Biochemist: The target is the Glr4293 protein from Gloeobacter, possibly just one domain of it.
Target sequence: MQYLAVAYTRDIPAGRVYPVLVGGRELILVRDGQDNVYALDGLCPHRHLPLAGAEVWKGVLECPWHHFQYDVRTGENLYPRRVYPAQLAARLGDHVRPLRIYPVRTVDEQIQVGMPEAGGTPRFP
Starting binder, a minibinder: GLAFLFSPEFQEIILEGDPRYHLLYKAAGKLFLLYVMNPKEKKDRIELIDSIIKILEEMIKSPEIPEEYRELAKEMKKEMEEIRKKQ

Folding the sequences together gives this model.
């Protein structure tokens, strides 16, 4: 785990995502009403489209493309995954994967994001 | 009406992801927040209702959306206005 500096808390507007590039990966930062900061993948799992421009309302991130909704703390797909009974939700399958989250720490107002395995050799999932 | 946005039929539309229906996806997400997340504060519920009404008004004016869904939006808007009165 390697922590990389990405922004200052003051740079992150309320109610909207803040796109950043961290270790070559596109991420987004989100600040809640209590100045907690969350870091998530910058591409929506549904269609791998950018989350730049996404709105955030009371801890819920809304993808601007198909308006899938995610819990910013956990990355869980709240909508549409929670709307349908389990049998119907199975048909959505990979479309409702959670949004990946990353550890965050703040040092003197500087936001740092924890990135997995920073070695030069690629790792395949 | 609004129940369409929670239906298996709409699930098929979501699965297809046709960009012509982007406003319908947006309205459905806001409706999820209203009815399923059920915010406790009246001001938050009104905010969601007004957002949905605005989205539906935009749908009604959007020629790229098929006529049947523009007509559905008119029906949904009436339903949302009645829900607003009951808050």
């Amino acid at each position: 785990m390697q922590y990389l500096a990405v922004a200052y808390t003051r740079d992150i507007p309320a109610g909207r995502v803040y796109p950043v590039l961290v270790g070559g990966r596109e991420l987004i930062l989100v600040r809640d009403g209590q100045d907690n900061v969350y870091a998530l993948d910058g591409l929506c799992p549904h269609r791998h489209l950018p989350l730049a421009g996404a709105e955030v309302w009371k801890g819920v991130l809304e993808c601007p493309w198909h308006h899938f909704q995610y819990d910013v703390r956990t990355g869980e797909n709240l909508y549409p995954r929670r709307v349908y009974p389990a049998q119907l939700a199975a048909r959505l399958g990979d479309h409702v994967r959670p949004l990946r989250i990353y550890p965050v720490r703040t040092v003197d107002e500087q936001i740092q994001v924890g990135m997995p395995e920073a070695g030069g050799t690629p790792r395949f999932p | 009406g609004l129940a369409f946005l929670f239906s298996p039929e709409f699930q098929e539309i979501i699965l297809e992801g046709d960009p012509r229906y982007h406003l319908l996806y947006k309205a459905a997400g806001k409706l999820f927040l209203l009815y399923v997340m059920n915010p406790k504060e009246k001001k938050d519920r009104i905010e969601l209702i007004d957002s949905i009404i605005k989205i539906l008004e935009e749908m009604i004016k959007s020629p790229e959306i098929p006529e049947e869904y523009r007509e559905l939006a008119k029906e949904m808007k009436k339903e949302m206005e009645e829900i607003r009165k009951k808050q």
Every structure and every outcome discussed here is computed; nothing has been measured. The first substitution is H22S, on the binder's helix 3, where H22 makes only slight contact with the target's W65 and H67. What does a smaller polar residue do there?

Structural biologist: H22S is expected to enhance affinity, so it becomes the current lead. The contacts at the position don't explain why, since S22 touches W65 and H67 as lightly as H22 did. The visible change is elsewhere: the backbones of the binder's S7 and Q11 now hydrogen-bond to the target's Y84. Whether that produces the gain is uncertain.

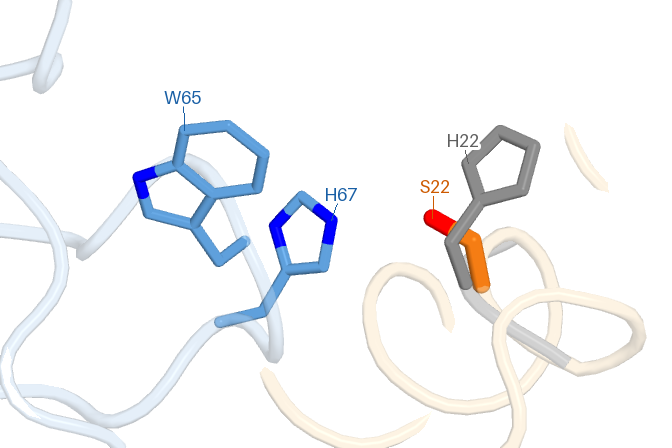
Close-up of H22S, with the old side chain gray, the new one orange, and the target's W65 and H67 blue. Here and below, any dashes link polar atoms that lie close in one sampled model; the discussion ignores those that don't recur across predictions.

Biochemist: Next is L15A, on helix 2. L15 packs against the target's L92 and H95, and its backbone hydrogen-bonds to R47. How does the variant fare with most of that side chain gone?

Structural biologist: It is expected to leave affinity about where it was, and L15 stays in the current lead. A15 keeps only light contact with R47, L88, R91 and L92. The backbone bonds from S7 and Q11 to Y84 also go, but L5 gains one to Y84, I14 now packs on Y84, and K26 forms a salt bridge with the target's E55. Those gains may offset the lost packing.

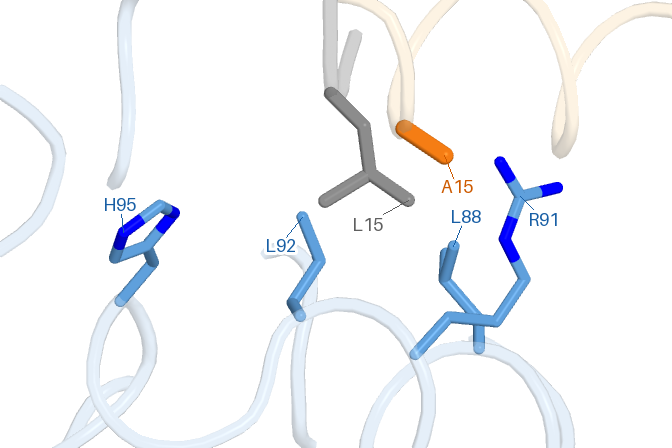
Close-up of L15A, with the target's L88, R91, L92 and H95.

Biochemist: S7T adds one methyl group in the loop before helix 2. The backbone of S7 hydrogen-bonds to the target's Y84. Does the extra bulk matter?

Structural biologist: No real change is expected, and the current lead keeps S7. T7 loses the backbone bond and only grazes Y84, while K26 picks up a salt bridge with E55. Threonine is still small and still carries a hydroxyl, which may be why it is tolerated.

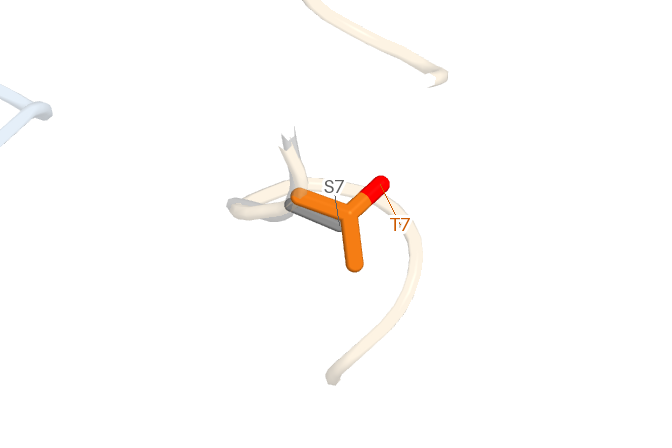
Close-up of S7T, where no target residue is close enough to be drawn.

Biochemist: E12 on helix 2 forms a salt bridge with the target's R91. What if E12S removes the charge?

Structural biologist: Predicted affinity holds steady, and the lead is unchanged. S12 hydrogen-bonds to R91, and neighboring Q11 now packs on R91 and hydrogen-bonds to it as well. The arginine still has polar partners, which probably softens the loss of the charge pair.

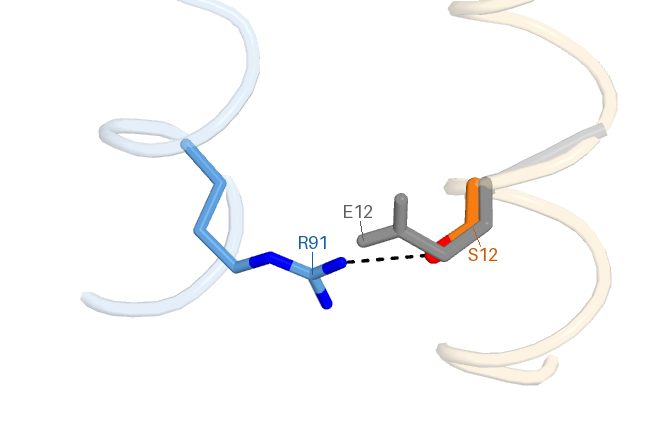
Close-up of E12S, with the target's R91.

Biochemist: There is another acid on helix 4. D44 packs on the target's W57 and K58 and forms a salt bridge with K58. D44F swaps that charge for a large aromatic ring. Does the ring make up for it?

Structural biologist: Far from it: D44F is expected to hurt affinity badly, and it is dropped. F44 still packs on W57 and K58, but the salt bridge is gone, as is S7's distant backbone bond to Y84. The likeliest reason is that phenylalanine leaves the lysine's positive charge unanswered.

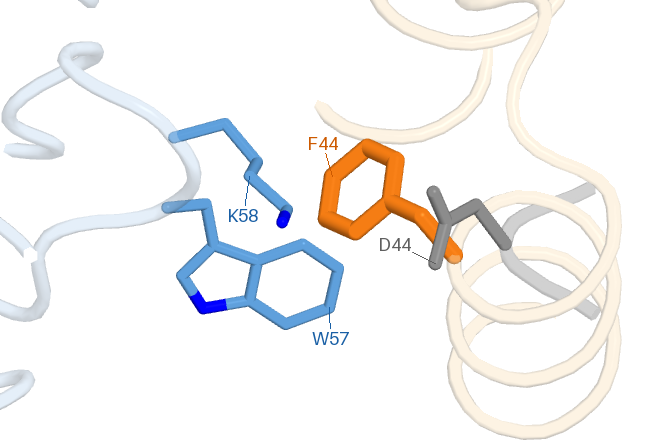
Close-up of D44F, with the target's W57 and K58.

Biochemist: A28G, on helix 3, removes a single methyl group. A28 only brushes the target's Y79. Glycine usually loosens a helix, so what happens?

Structural biologist: A28G is expected to help, and G28 joins S22 in the current lead. G28 itself touches Y79 as lightly as before, but the backbone of nearby Y25 now hydrogen-bonds to Y79. The smaller residue may let the helix settle slightly differently there, though the contacts don't prove it.

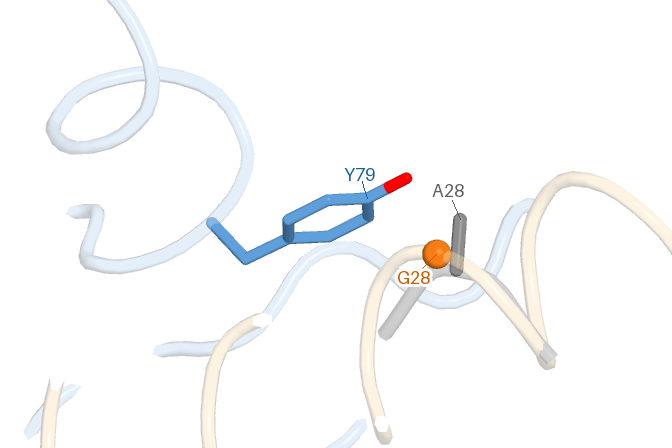
Close-up of A28G, with the target's Y79.

Biochemist: Now three substitutions together: I14L, L33Y and E47V. I14 packs on the target's F68 and P80, L33 packs on W57, V60 and Q69, and E47 hydrogen-bonds to W57.

Structural biologist: The combination is expected to reduce affinity, so none of the three is kept. L14 holds P80 but loses F68, Y33 loses Q69, and V47 merely grazes W57 because valine cannot hydrogen-bond through its side chain. Y25 also loses its packing on H67 and its backbone bond to Y79. With three changes at once, the blame can't be assigned to any one of them.

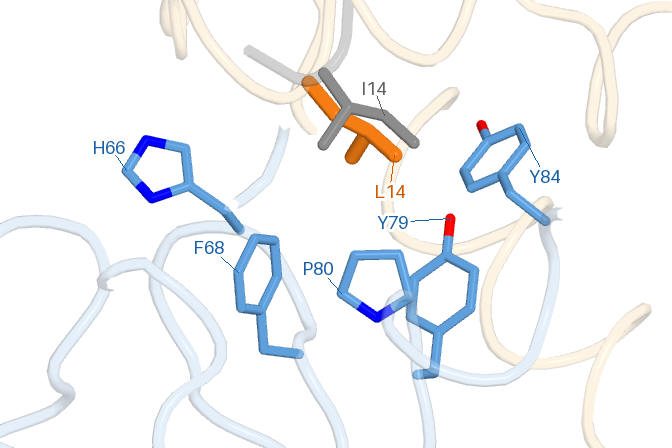
Close-up of I14L, with the target's H66, F68, Y79, P80 and Y84.

Biochemist: Another trio: Q11F, L31I and F32Y. Q11 packs on the target's Y84, L88 and L92 and also hydrogen-bonds to Y84 and L88. L31 has no steady contact, and F32 packs on L78, Y79, R82 and V83.

Structural biologist: This one is expected to hurt as well, and the lead stands. F11 packs on Y84, L88, R91 and L92 but loses both hydrogen bonds. Y32 gains a bond to the backbone of L78 yet no longer packs on R82. I31 still touches nothing steadily. Backbone bonds to the target from S7 and Y25 disappear too. Those losses may outweigh the added packing, but the trio doesn't show which substitution is responsible.

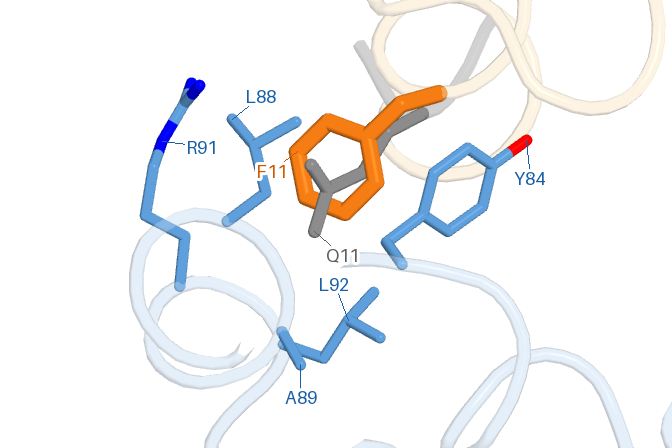
Close-up of Q11F, with the target's Y84, L88, A89, R91 and L92.

Biochemist: G29W puts the largest side chain where there was none. G29 sits on helix 3, its backbone hydrogen-bonded to the target's Q69.

Structural biologist: It is expected to hurt severely, and G29 stays. The model no longer places the binder reliably, so there are no new contacts to interpret. Sheer size is the probable problem: a backbone close enough to bond with Q69 leaves little room for an indole.

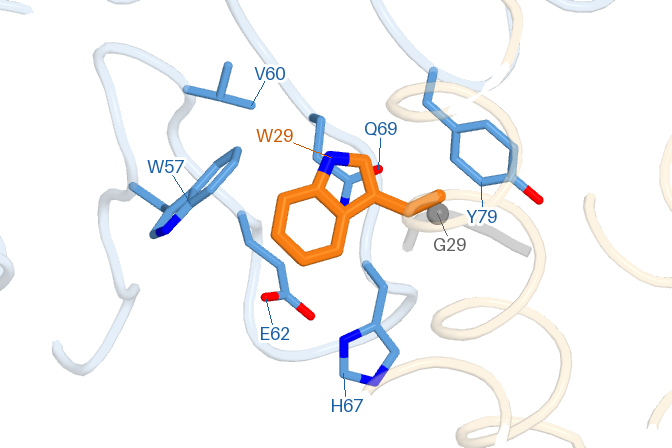
Close-up of G29W, with the target's W57, V60, E62, H67, Q69 and Y79.

Biochemist: Next, F6E, E16I and L33V together. F6 packs on the target's V83, E16 lies lightly against R47, and L33 packs on W57, V60 and Q69.

Structural biologist: A large loss of affinity is expected, and all three are set aside. Again the binding pose is too uncertain to read contacts from. Putting a charged glutamate where a phenylalanine met a valine is a plausible contributor, but the other two changes can't be cleared.

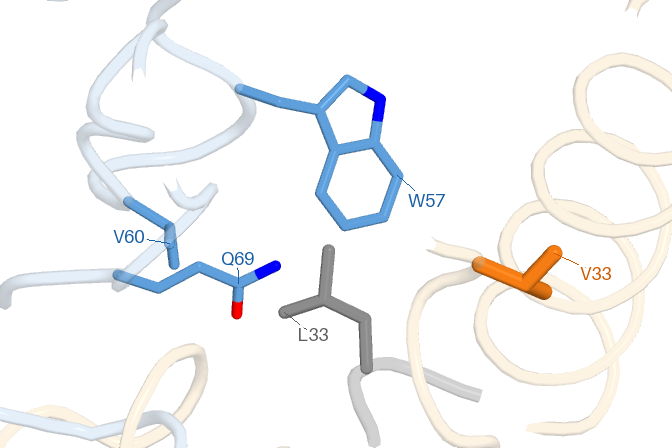
Close-up of L33V, laid onto the earlier design's pose, with the target's W57, V60 and Q69.

Biochemist: Then S7W, E12W and E47T. That means two tryptophans near the target's Y84 and R91, and a shorter side chain at 47, where E47 hydrogen-bonds to W57.

Structural biologist: This variant is also expected to be far weaker, and the current lead is untouched. No trustworthy placement comes out of the model. Two bulky indoles in place of a serine and a glutamate may simply not fit, although the trio doesn't separate them from E47T.

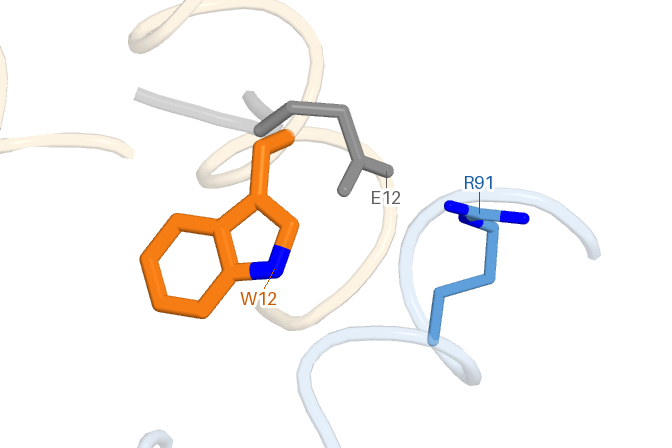
Close-up of E12W, laid onto the earlier design's pose, with the target's R91.

Biochemist: E47D, by itself, keeps the acid but shortens its reach. Does the hydrogen bond to the target's W57 survive?

Structural biologist: Affinity is expected to stay level even though the bond does not survive, and E47 remains in the lead. D47 has no steady contact with the target, presumably because it is one carbon shorter. The binder's P39 now packs on W57, which may compensate.

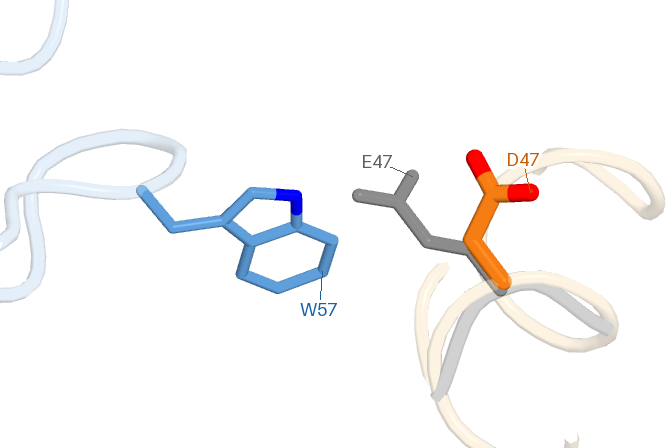
Close-up of E47D, with the target's W57.

Biochemist: Back to position 12 with E12Q, which is nearly the same shape as glutamate but has no charge to pair with the target's R91.

Structural biologist: Little difference is expected, and the lead keeps E12. Q12 makes no steady contact at all. Together with E12S, this suggests that the salt bridge to R91 adds little to predicted affinity.

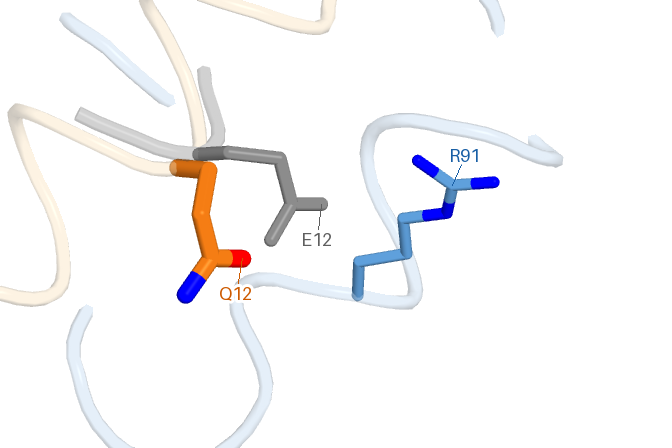
Close-up of E12Q, with the target's R91.

Biochemist: S7V resembles the earlier S7T in size, but it has no hydroxyl. Is it equally harmless near the target's Y84?

Structural biologist: No, S7V is expected to reduce affinity, so S7 stays. V7 only skims Y84, and the backbone bonds from positions 7 and 11 to Y84 are both lost. T7 also lost its own backbone bond without harm, so that alone can't be the reason. Since threonine and valine are so close in size, polarity is the likelier difference.

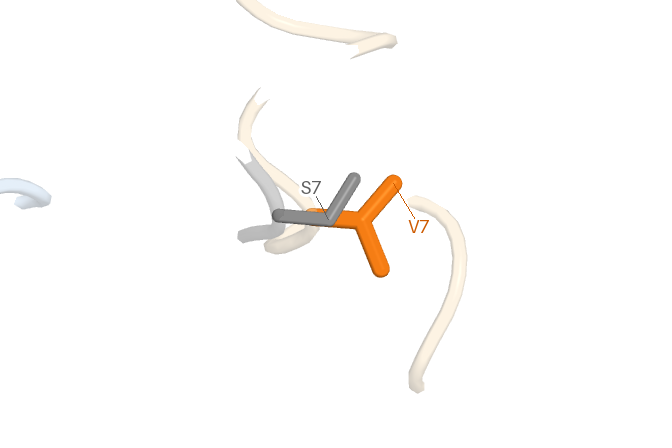
Close-up of S7V, where no target residue is close enough to be drawn.

Biochemist: Three more together: S7M, I14L and L33W. The tryptophan would face the target's W57, V60 and Q69.

Structural biologist: They are expected to hurt, and the lead is unchanged. W33 does well on paper, packing on W57, K58 and V60 and hydrogen-bonding to Q69, and L14 keeps F68 and P80. But M7 has no steady contact, Q11 loses its backbone bond to Y84, and S22 and Y25 both lose their contacts with H67. The wide aromatic may disturb its surroundings, but the combination leaves that open.

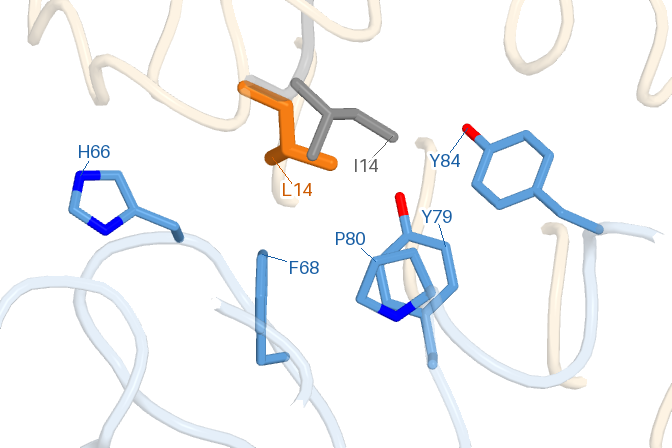
Close-up of I14L, with the target's H66, F68, Y79, P80 and Y84.

Biochemist: I83L is on helix 5, where I83 has no steady contact with the target. Does it register at all?

Structural biologist: Hardly: predicted affinity is essentially the same, and I83 is retained. Leucine makes no steady contact either. A swap between two similar greasy residues away from the interface would be expected to matter little.

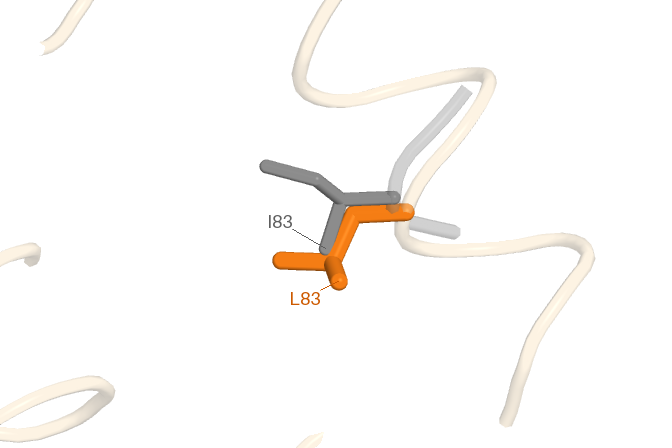
Close-up of I83L, where no target residue is close enough to be drawn.

Biochemist: L48A is on helix 4, where L48 packs on the target's W57. L15A was tolerated, so is this trim tolerated too?

Structural biologist: It is not; a large drop in affinity is expected, and L48 stays. A48 has no steady contact with the target, and D44 stops packing on W57 as well. Alanine is probably too short to cover the tryptophan.

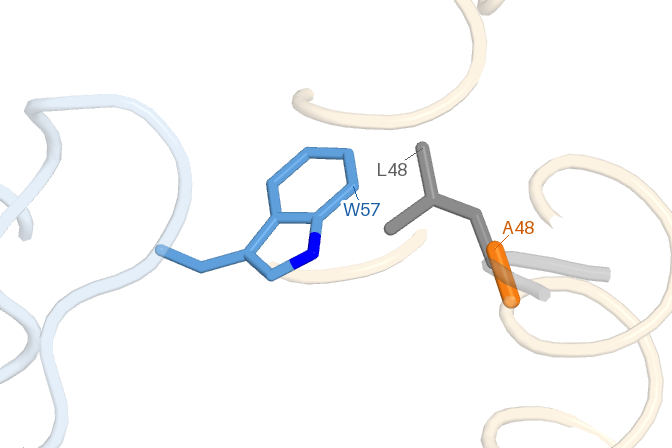
Close-up of L48A, with the target's W57.

Biochemist: Q11M, L15G and S22A come together. Q11 packs on the target's Y84, L88 and L92 and hydrogen-bonds to Y84 and L88, L15 packs on L92 and H95, and S22 hydrogen-bonds to H67.

Structural biologist: The trio is expected to enhance affinity, and all three are carried forward. M11 gives up the hydrogen bonds but still packs on Y84, L88 and L92. G15 loses its side chain, while its backbone now hydrogen-bonds to H46 and H95. A22 keeps only slight contact with W65 and H67. A flexible, nonpolar methionine suits the greasy surface around L88 and L92, but the credit can't be divided among the three.

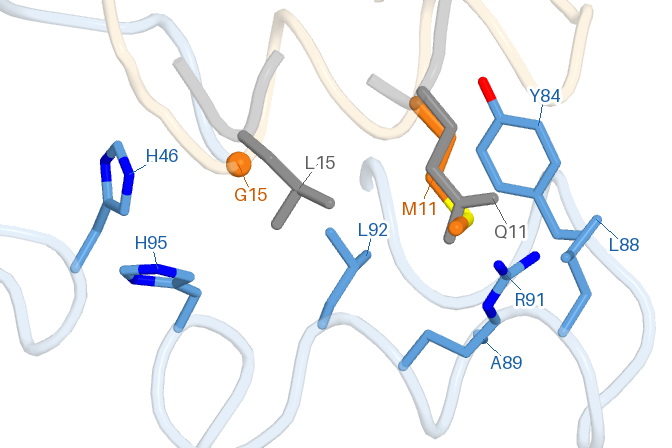
Close-up of Q11M and L15G, with the target's H46, Y84, L88, A89, R91, L92 and H95.

Biochemist: So where does the design end up?

Structural biologist: That last variant is the best overall, and its predicted affinity is far better than the start's. It differs at four positions: M11, G15, A22 and G28.
Final binder: GLAFLFSPEFMEIIGEGDPRYALLYKAGGKLFLLYVMNPKEKKDRIELIDSIIKILEEMIKSPEIPEEYRELAKEMKKEMEEIRKKQ

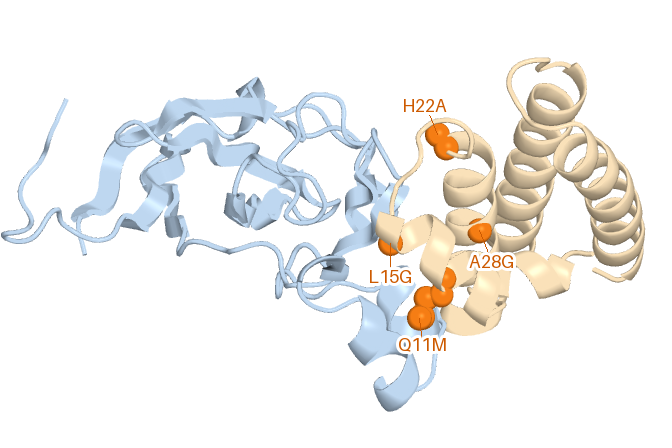
The whole final complex, with the target pale blue, the binder pale orange, and the side chains that differ from the start shown as orange spheres.

Biochemist: What does this target want from a binder, then?

Structural biologist: The predictions favor covering the target's W57 with greasy side chains and pairing its neighbor K58 with an acid. L48 should stay large enough to reach W57, and D44 should keep its charge; the single substitutions at both are expected to be very costly. L33 also packs there, on W57, V60 and Q69. Every variant that replaced it did worse, but always alongside other changes, so keeping leucine is the cautious choice.

Biochemist: And the rest of the surface?

Structural biologist: F6 and F32 pack around the target's V83, with F32 also on L78, Y79 and R82, which argues for aromatic side chains, though neither was tested alone. I14 packs on F68 and P80, and leucine there appeared only in losing combinations. Near Y84, L88 and L92, methionine at 11 fits a winning combination and phenylalanine a losing one. K30 pairs with E62, a sensible charge match that was never varied.

Biochemist: Where should side chains stay small?

Structural biologist: At 29, where glycine lies close to Q69 and tryptophan is predicted to be ruinous. Glycine is also favored at 28. Position 7 prefers something small and polar, serine or threonine rather than valine. Position 15 tolerates alanine, and glycine sits well there within the final combination. At 22, serine improves on histidine, and alanine is acceptable in that same combination.

Biochemist: Which contacts look expendable?

Structural biologist: The salt bridge from E12 to R91 and the hydrogen bond from E47 to W57. Losing either one alone is expected to change little, so a visible polar contact is not necessarily an important one. The predictions favor protecting the W57 and K58 contacts first, and avoiding bulk where the backbone runs close to the target.